# Antibody substitutions against an Hpt domain-containing protein

The target is an Hpt domain-containing protein from Clostridium: MQERFLLELKEIGVDIDGAISRLCNNIDLYKKLLNKFLEDKNFEMLIDSLENSDYKNIEIYAHTLKGLSGNLGFVELSKTCAEMVESIRKEELDSLSNIEEKIKSQYMELTTLIRMF

The starting antibody Fv, numbered sequentially along each chain, is: VH: EVQLVESGAEVKKPGASVKVSCKASGYTVPNLLIHWVRQAPGQRLEWMGWIIPASGRTKYSQKFQDRVTITRDTSASTAYMELSSLRSEDTAIYYCARDDLIAVIIDGEVEIIRTWYWGQGTLVTVSS VL: QSALTQPASVSGSPGQSITISCTGTSSNDISDANVSWFQQHPGKAPKLMLYDDSNRASGVSSRFSGSKSGNTASLTISGLQAEDEADYYCSSVGDGALYVFGGGTKLTVL

In silico complex, binder last:
Amino acid sequence: MQERFLLELKEIGVDIDGAISRLCNNIDLYKKLLNKFLEDKNFEMLIDSLENSDYKNIEIYAHTLKGLSGNLGFVELSKTCAEMVESIRKEELDSLSNIEEKIKSQYMELTTLIRMF
Amino acid sequence: EVQLVESGAEVKKPGASVKVSCKASGYTVPNLLIHWVRQAPGQRLEWMGWIIPASGRTKYSQKFQDRVTITRDTSASTAYMELSSLRSEDTAIYYCARDDLIAVIIDGEVEIIRTWYWGQGTLVTVSS
Amino acid sequence: QSALTQPASVSGSPGQSITISCTGTSSNDISDANVSWFQQHPGKAPKLMLYDDSNRASGVSSRFSGSKSGNTASLTISGLQAEDEADYYCSSVGDGALYVFGGGTKLTVL
């Protein structure tokens, strides 16, 4: 189970080794944090803010999701969230739709795989 | 309530291909995982593969990996399964199934539970 | 070969309790995996009864319960009723995130 599950996450680019190392090699704690990530509301709030063109909250939720993702080794999701934050700060709003679709794809893939266990 | 509607029954000759569609209707949630499962007459369930609709990522049973292709069209809320190089032993009912999480109210509180919604099944008959 | 092992059939009388087993194989060890159980009546699509070893799906009677010990999962039906007569399949996620079904168990009542 542990090796099987972690291999699937590594296959999509999750930096498992880095994340677990930051947790003093505590794999059980990493698994608990993955489950807490499933309960996190920042993705929902980000999507809702994007639907309402609430740029202040888009930045807040994307920045928070970037940090959470980085801590868990979700390198690609963290990078895409950073792109969204940068686009908001530079007022380059035409790219938000494409960045949103990448975030949705990455987030749903991660959470689907985590729930599969 | 989600309902999965599969395309109609098909009759095919050996060597042909078949493509079965599976459209979600009713309310639409973020699709977690869509499976394709078949069952030959009087036989057990066989898992063929899954797709994550959000990304298009797929996994296939080792038995079918050389002949099955699962795809999706997110704008139409539809998944597809194509099985090529058909043989008579591919005669079966082909189900799509959605593995999902739903919110329900139990004793006045919202709880998240897992559920599977199944299509009605598509009979594919392969005969000479 | 890499299927989950189930008895081909089990039987019981109305009111009894019965247990259907599901044992992992060397290529599909379920000791640290989550097991689901599906019920299938003739001519119908399967129905999810249990997930995550022991959680009942929505609308499933409390007569259905599940457990897992080591590499063997169990579905227990108490207070057996005629409508419980069906085929029962366990399933799990194996290596590579590949799903597998057990071979199925035909439950006969009476």

All structures and binding effects described here are computed, not measured.

## Heavy R57->T and light A97->E

Heavy R57 forms a salt bridge with target E11 and lies against I12, while light A97 touches target E8. Is this candidate a tighter or a looser binder than the starting design?

Far looser, by prediction, so the start remains the incumbent. No reliable binding pose emerges. Losing a positive charge and adding a negative one near target glutamates could each hurt.

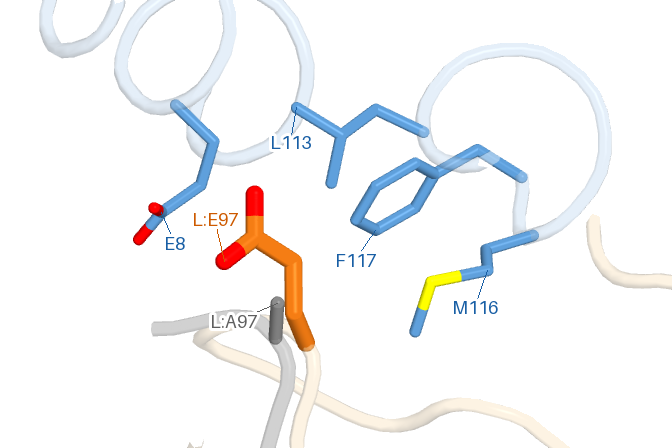
Light A97->E near target E8, L113, M116 and F117, with the old side chain gray, the new one orange and target residues blue. Here and below, any dashes link polar atoms that lie close in one sampled model; the discussion ignores those that don't recur across predictions.

## Heavy L32->I and light D29->V

Heavy L32 grazes target M108, T112 and R115, and light D29 grazes target R4. Should we expect these substitutions to boost binding?

No, expect little change, and the incumbent stays. Heavy I32 only brushes target T112, and light V29 makes no lasting contact. Light D32 and V93 gain backbone hydrogen bonds to target R4, while V93 leaves M116. Both substituted residues are peripheral, which may explain the tolerance.

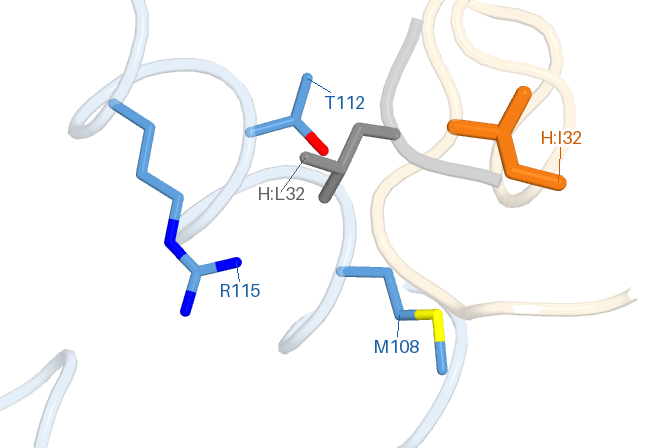
Heavy L32->I beside target M108, T112 and R115.

## Heavy L33->P and light D32->K

Heavy L33 rests on target T112 and M116. Light D32 touches target M1 and hydrogen-bonds to its backbone. Is binding better after these substitutions, or not?

It is predicted to be much worse, and both are discarded. The pose becomes uncertain. Proline may distort the heavy loop, or lysine may be repelled by nearby target R4.

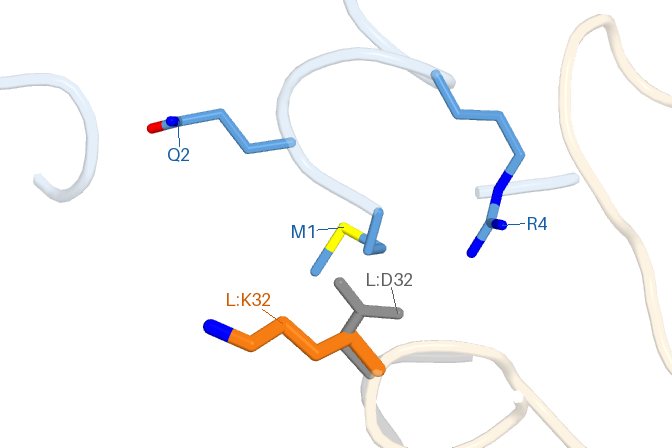
Light D32->K, overlaid on the earlier pose, with target M1, Q2 and R4.

## Heavy S55->L and light Y99->W

Heavy S55 hydrogen-bonds to target E109, and light Y99 presses against target M116. Should we expect this pair to leave binding intact, or change it?

Expect a large change for the worse, so the incumbent stands. The antibody cannot be placed with confidence. Leucine lacks serine's hydroxyl, and tryptophan may crowd target M116; either could be responsible.

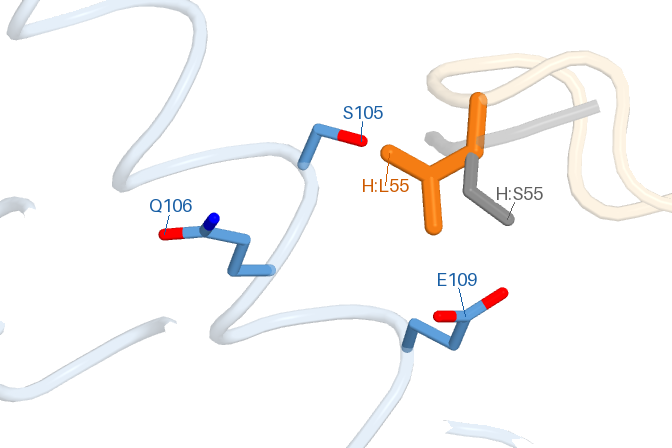
Heavy S55->L, overlaid on the earlier pose, with target S105, Q106 and E109.

## Light V93->I and light Y99->M

Both original residues lie against target M116. Judge this candidate: does binding drop?

Yes, predicted binding drops, and neither substitution is kept. No dependable pose is found. Both replacements are hydrophobic, which suggests that shape also matters around this methionine.

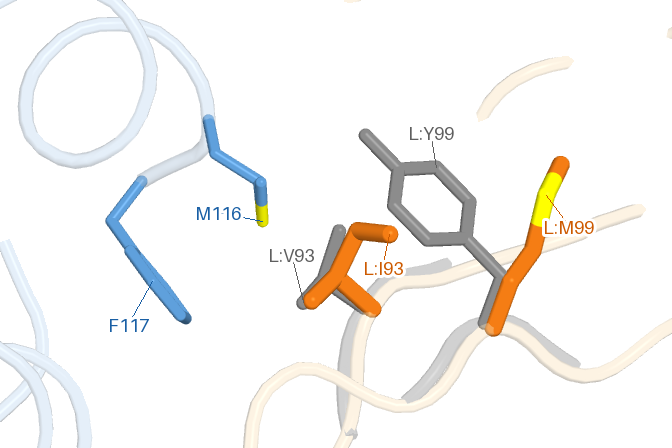
Light V93->I and Y99->M near target M116 and F117.

## Heavy R57->K and light G94->Q

Heavy R57 pairs with target E11 and touches I12, while light G94 only skims target R4. Relative to the incumbent, is this candidate tighter or looser?

Tighter, as modelled, and it becomes the incumbent. Heavy K57 keeps the salt bridge and the I12 contact, and also reaches target E109. Light Q94 still only skims target R4. A flexible positive side chain plausibly suits this acidic patch, but the gain cannot be assigned to either substitution.

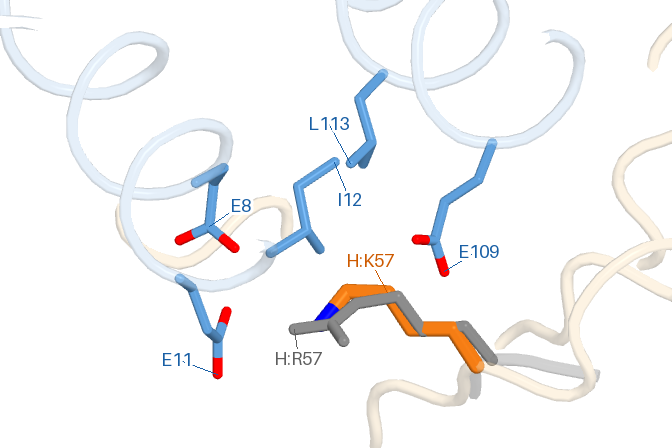
Heavy R57->K among target E8, E11, I12, E109 and L113.

## Heavy P30->D

Heavy P30, in CDR-H1, sits against target M108. Should we expect aspartate to boost binding?

Yes, a large boost is predicted, and the incumbent now carries heavy D30. The aspartate still touches target M108. Elsewhere, heavy L32 settles onto target R115, light D29 gains a backbone hydrogen bond to target R4, and light A97 leaves target F117. The local contact does not explain the gain, though removing proline may let the loop sit better.

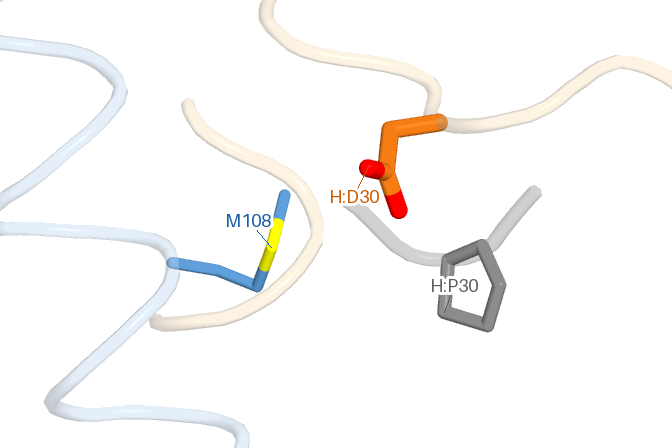
Heavy P30->D beside target M108, with the old binder overlaid on the new pose.

## Heavy A103->V

Heavy A103, in CDR-H3, has no persistent contact with the target. Is binding better with valine, or not?

Computed binding is far worse, so alanine stays. Heavy V103 just brushes target K41. Light V93 gains a backbone hydrogen bond to target R4 but leaves M116, while heavy D30 and K57 lose target M108 and E109, respectively. These scattered losses suggest that the branched side chain alters the loop and how the antibody sits.

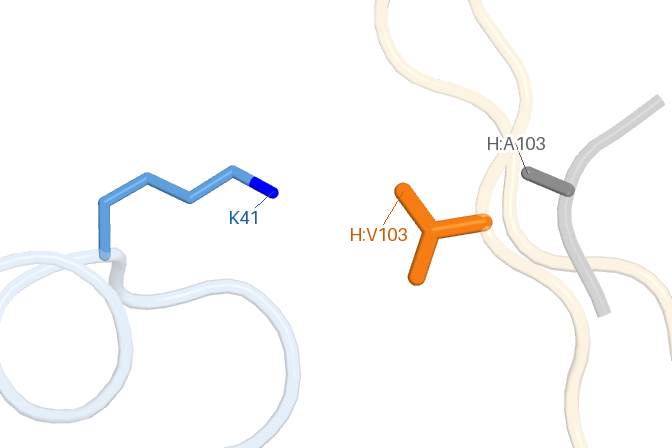
Heavy A103->V near target K41, with the old binder overlaid on the new pose.

## Light N34->F

Light N34 hydrogen-bonds to the backbone of target M116. Should we expect phenylalanine to leave binding intact, or change it?

Expect it to change greatly for the worse; asparagine is retained. No trustworthy pose results. A phenyl ring cannot make that hydrogen bond and is probably too bulky beside the target's chain end.

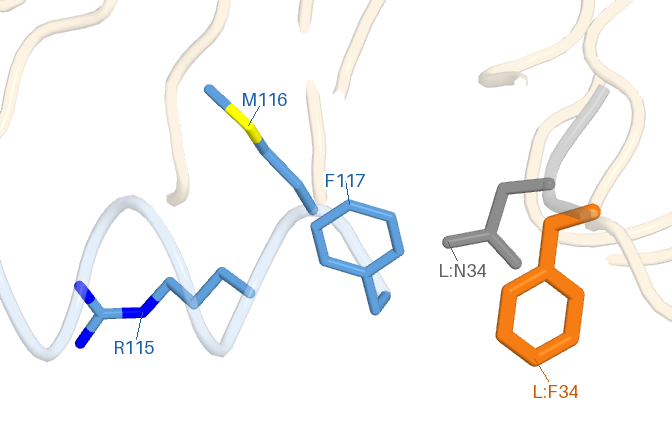
Light N34->F near target R115, M116 and F117.

## Heavy K57->R and light N34->F

Heavy K57 pairs with target E11 and touches I12 and E109, while light N34 holds the target M116 backbone. Judge the combination: does binding drop?

Yes, steeply in the prediction, and the incumbent is unchanged. The pose shifts, and neither new residue keeps a stable contact. Heavy I52 leaves target L113, and light V93 leaves target M116. Light N34->F is very damaging alone, so this says little about arginine.

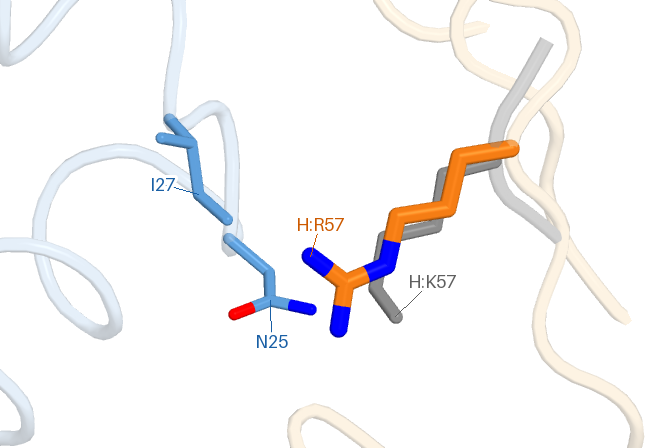
Heavy K57->R with target N25 and I27, the old binder overlaid on the new pose.

## Light G96->R

Light G96, in CDR-L3, makes a backbone hydrogen bond to target E8. Does arginine give a tighter or a looser binder than the incumbent?

A much looser one is predicted, so glycine stays. Light R96 hardly reaches target E8, the hydrogen bond disappears, and heavy L32 leaves target R115. Opposite charges look attractive, but the loop may need a backbone shape that glycine adopts most easily.

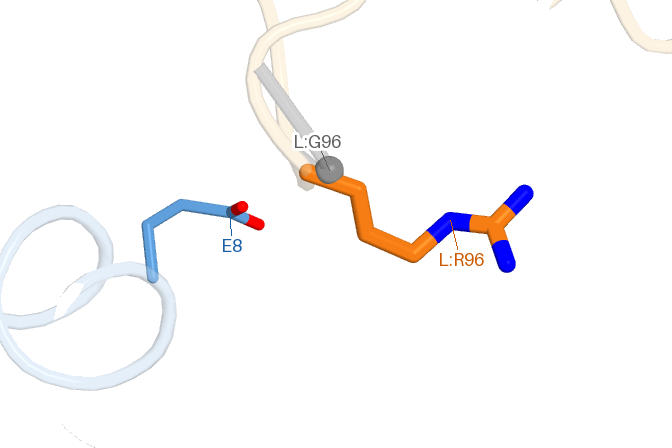
Light G96->R beside target E8.

## Light D32->N

In the incumbent, light D32 touches target Q2 and forms a salt bridge with R4. Should we expect asparagine to boost binding?

No, expect a decline, and aspartate is kept. Light N32 makes no sustained contact. The two side chains are almost the same size, so the missing negative charge is the likely cause, which also fits the earlier loss with lysine here.

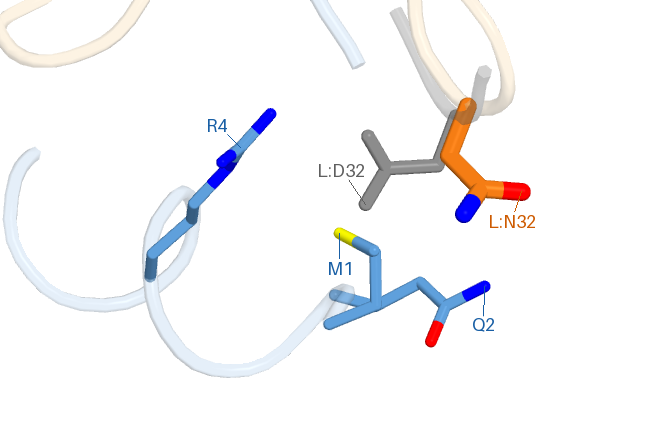
Light D32->N near target M1, Q2 and R4.

## Heavy K59->H

Heavy K59 forms salt bridges with both target E8 and E11. Is binding better with histidine, or not?

It is modelled as far worse, and lysine remains. The pose is left unresolved. Histidine is shorter and mostly neutral at physiological pH, so it probably cannot hold the two glutamates.

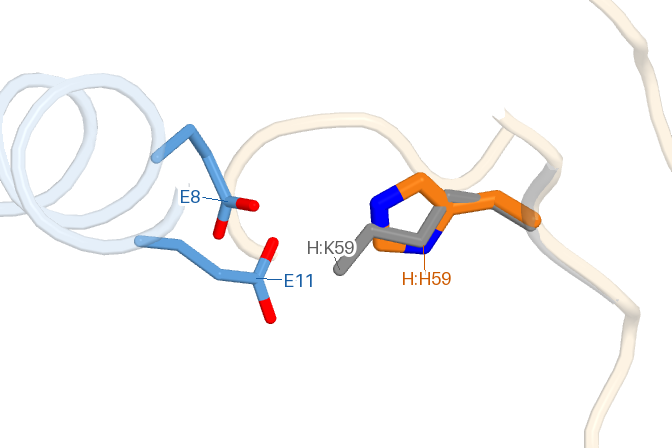
Heavy K59->H, overlaid on the earlier pose, with target E8 and E11.

## Heavy L32->D

Heavy L32 lies against target R115 in the incumbent. Should we expect aspartate to leave binding intact, or change it?

Expect a sharp change for the worse, so leucine stays. Heavy D32 forms no salt bridge with target R115 and only grazes T112. Light D29 and D32 lose their bonds to target R4, and light V93 leaves target M116, although light A97 regains target F117. Since isoleucine is tolerated in an earlier pair, a hydrophobic residue here may support the loop.

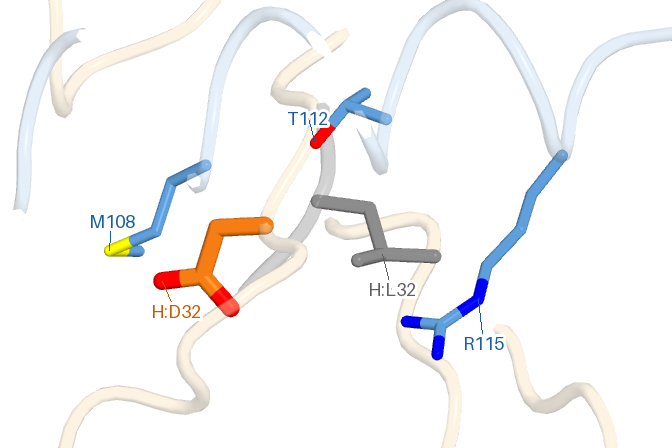
Heavy L32->D beside target M108, T112 and R115.

## Heavy K57->R and heavy D99->L

Heavy K57 pairs with target E11 and touches I12 and E109, while heavy D99, in CDR-H3, makes no regular target contact. Judge this candidate: does binding drop?

No, predicted binding climbs, and it becomes the incumbent. Heavy R57 still touches target I12 but moves its salt bridge to E109, and heavy L99 stays off the target. Heavy N31 gains hydrogen bonds to target T111, T112 and R115. Heavy L32 leaves target R115, heavy I52 leaves target E109, and heavy A54 loses its hydrogen bond to target S105. Leucine may reshape the loops indirectly, but neither substitution is tested alone.

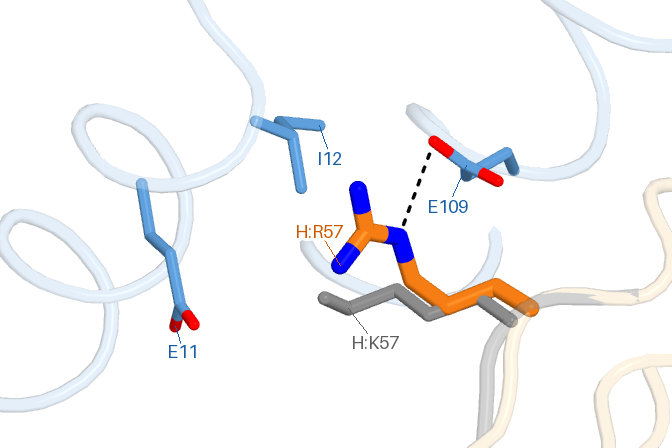
Heavy K57->R among target E11, I12 and E109.

## The best design and what the target favors

This last incumbent is the best overall, with a confidently modelled interface and far stronger predicted binding than the start. It carries heavy P30->D, heavy D99->L and light G94->Q, with heavy position 57 back at arginine.

Its sequence is: VH: EVQLVESGAEVKKPGASVKVSCKASGYTVDNLLIHWVRQAPGQRLEWMGWIIPASGRTKYSQKFQDRVTITRDTSASTAYMELSSLRSEDTAIYYCARLDLIAVIIDGEVEIIRTWYWGQGTLVTVSS VL: QSALTQPASVSGSPGQSITISCTGTSSNDISDANVSWFQQHPGKAPKLMLYDDSNRASGVSSRFSGSKSGNTASLTISGLQAEDEADYYCSSVQDGALYVFGGGTKLTVL

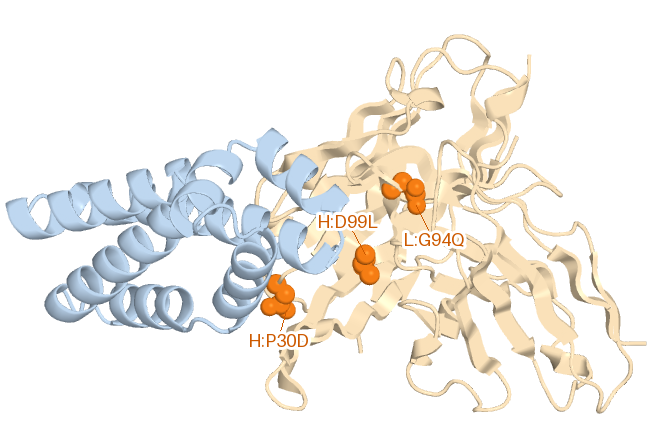
The final complex, with the target pale blue, the binder pale orange and side chains that differ from the start as orange spheres.

The predictions favor a closely fitted hydrophobic surface around target L113, M116 and F117, supplied by heavy L33, W50, I52 and L101 and light V93, A97 and Y99. Heavy I105 and V110 extend it toward target L38 and E39. Hydrogen bonds line its edge: heavy N31 to target T111, T112 and R115, heavy S55 to target E109, and heavy R114 to the backbone of target R115 and M116.

They also favor matched charges: lysine at heavy 59 for target E8 and E11, lysine or arginine at heavy 57 for target E11 or E109, and aspartates at light 32 and 95 for target R4.

Within the loops, they prefer aspartate over proline at heavy 30, a hydrophobic residue at heavy 32, alanine at heavy 103, asparagine at light 34 and glycine at light 96. They argue against neutralizing salt bridges, adding bulk around target M116, or introducing a charge merely because an opposite one lies nearby.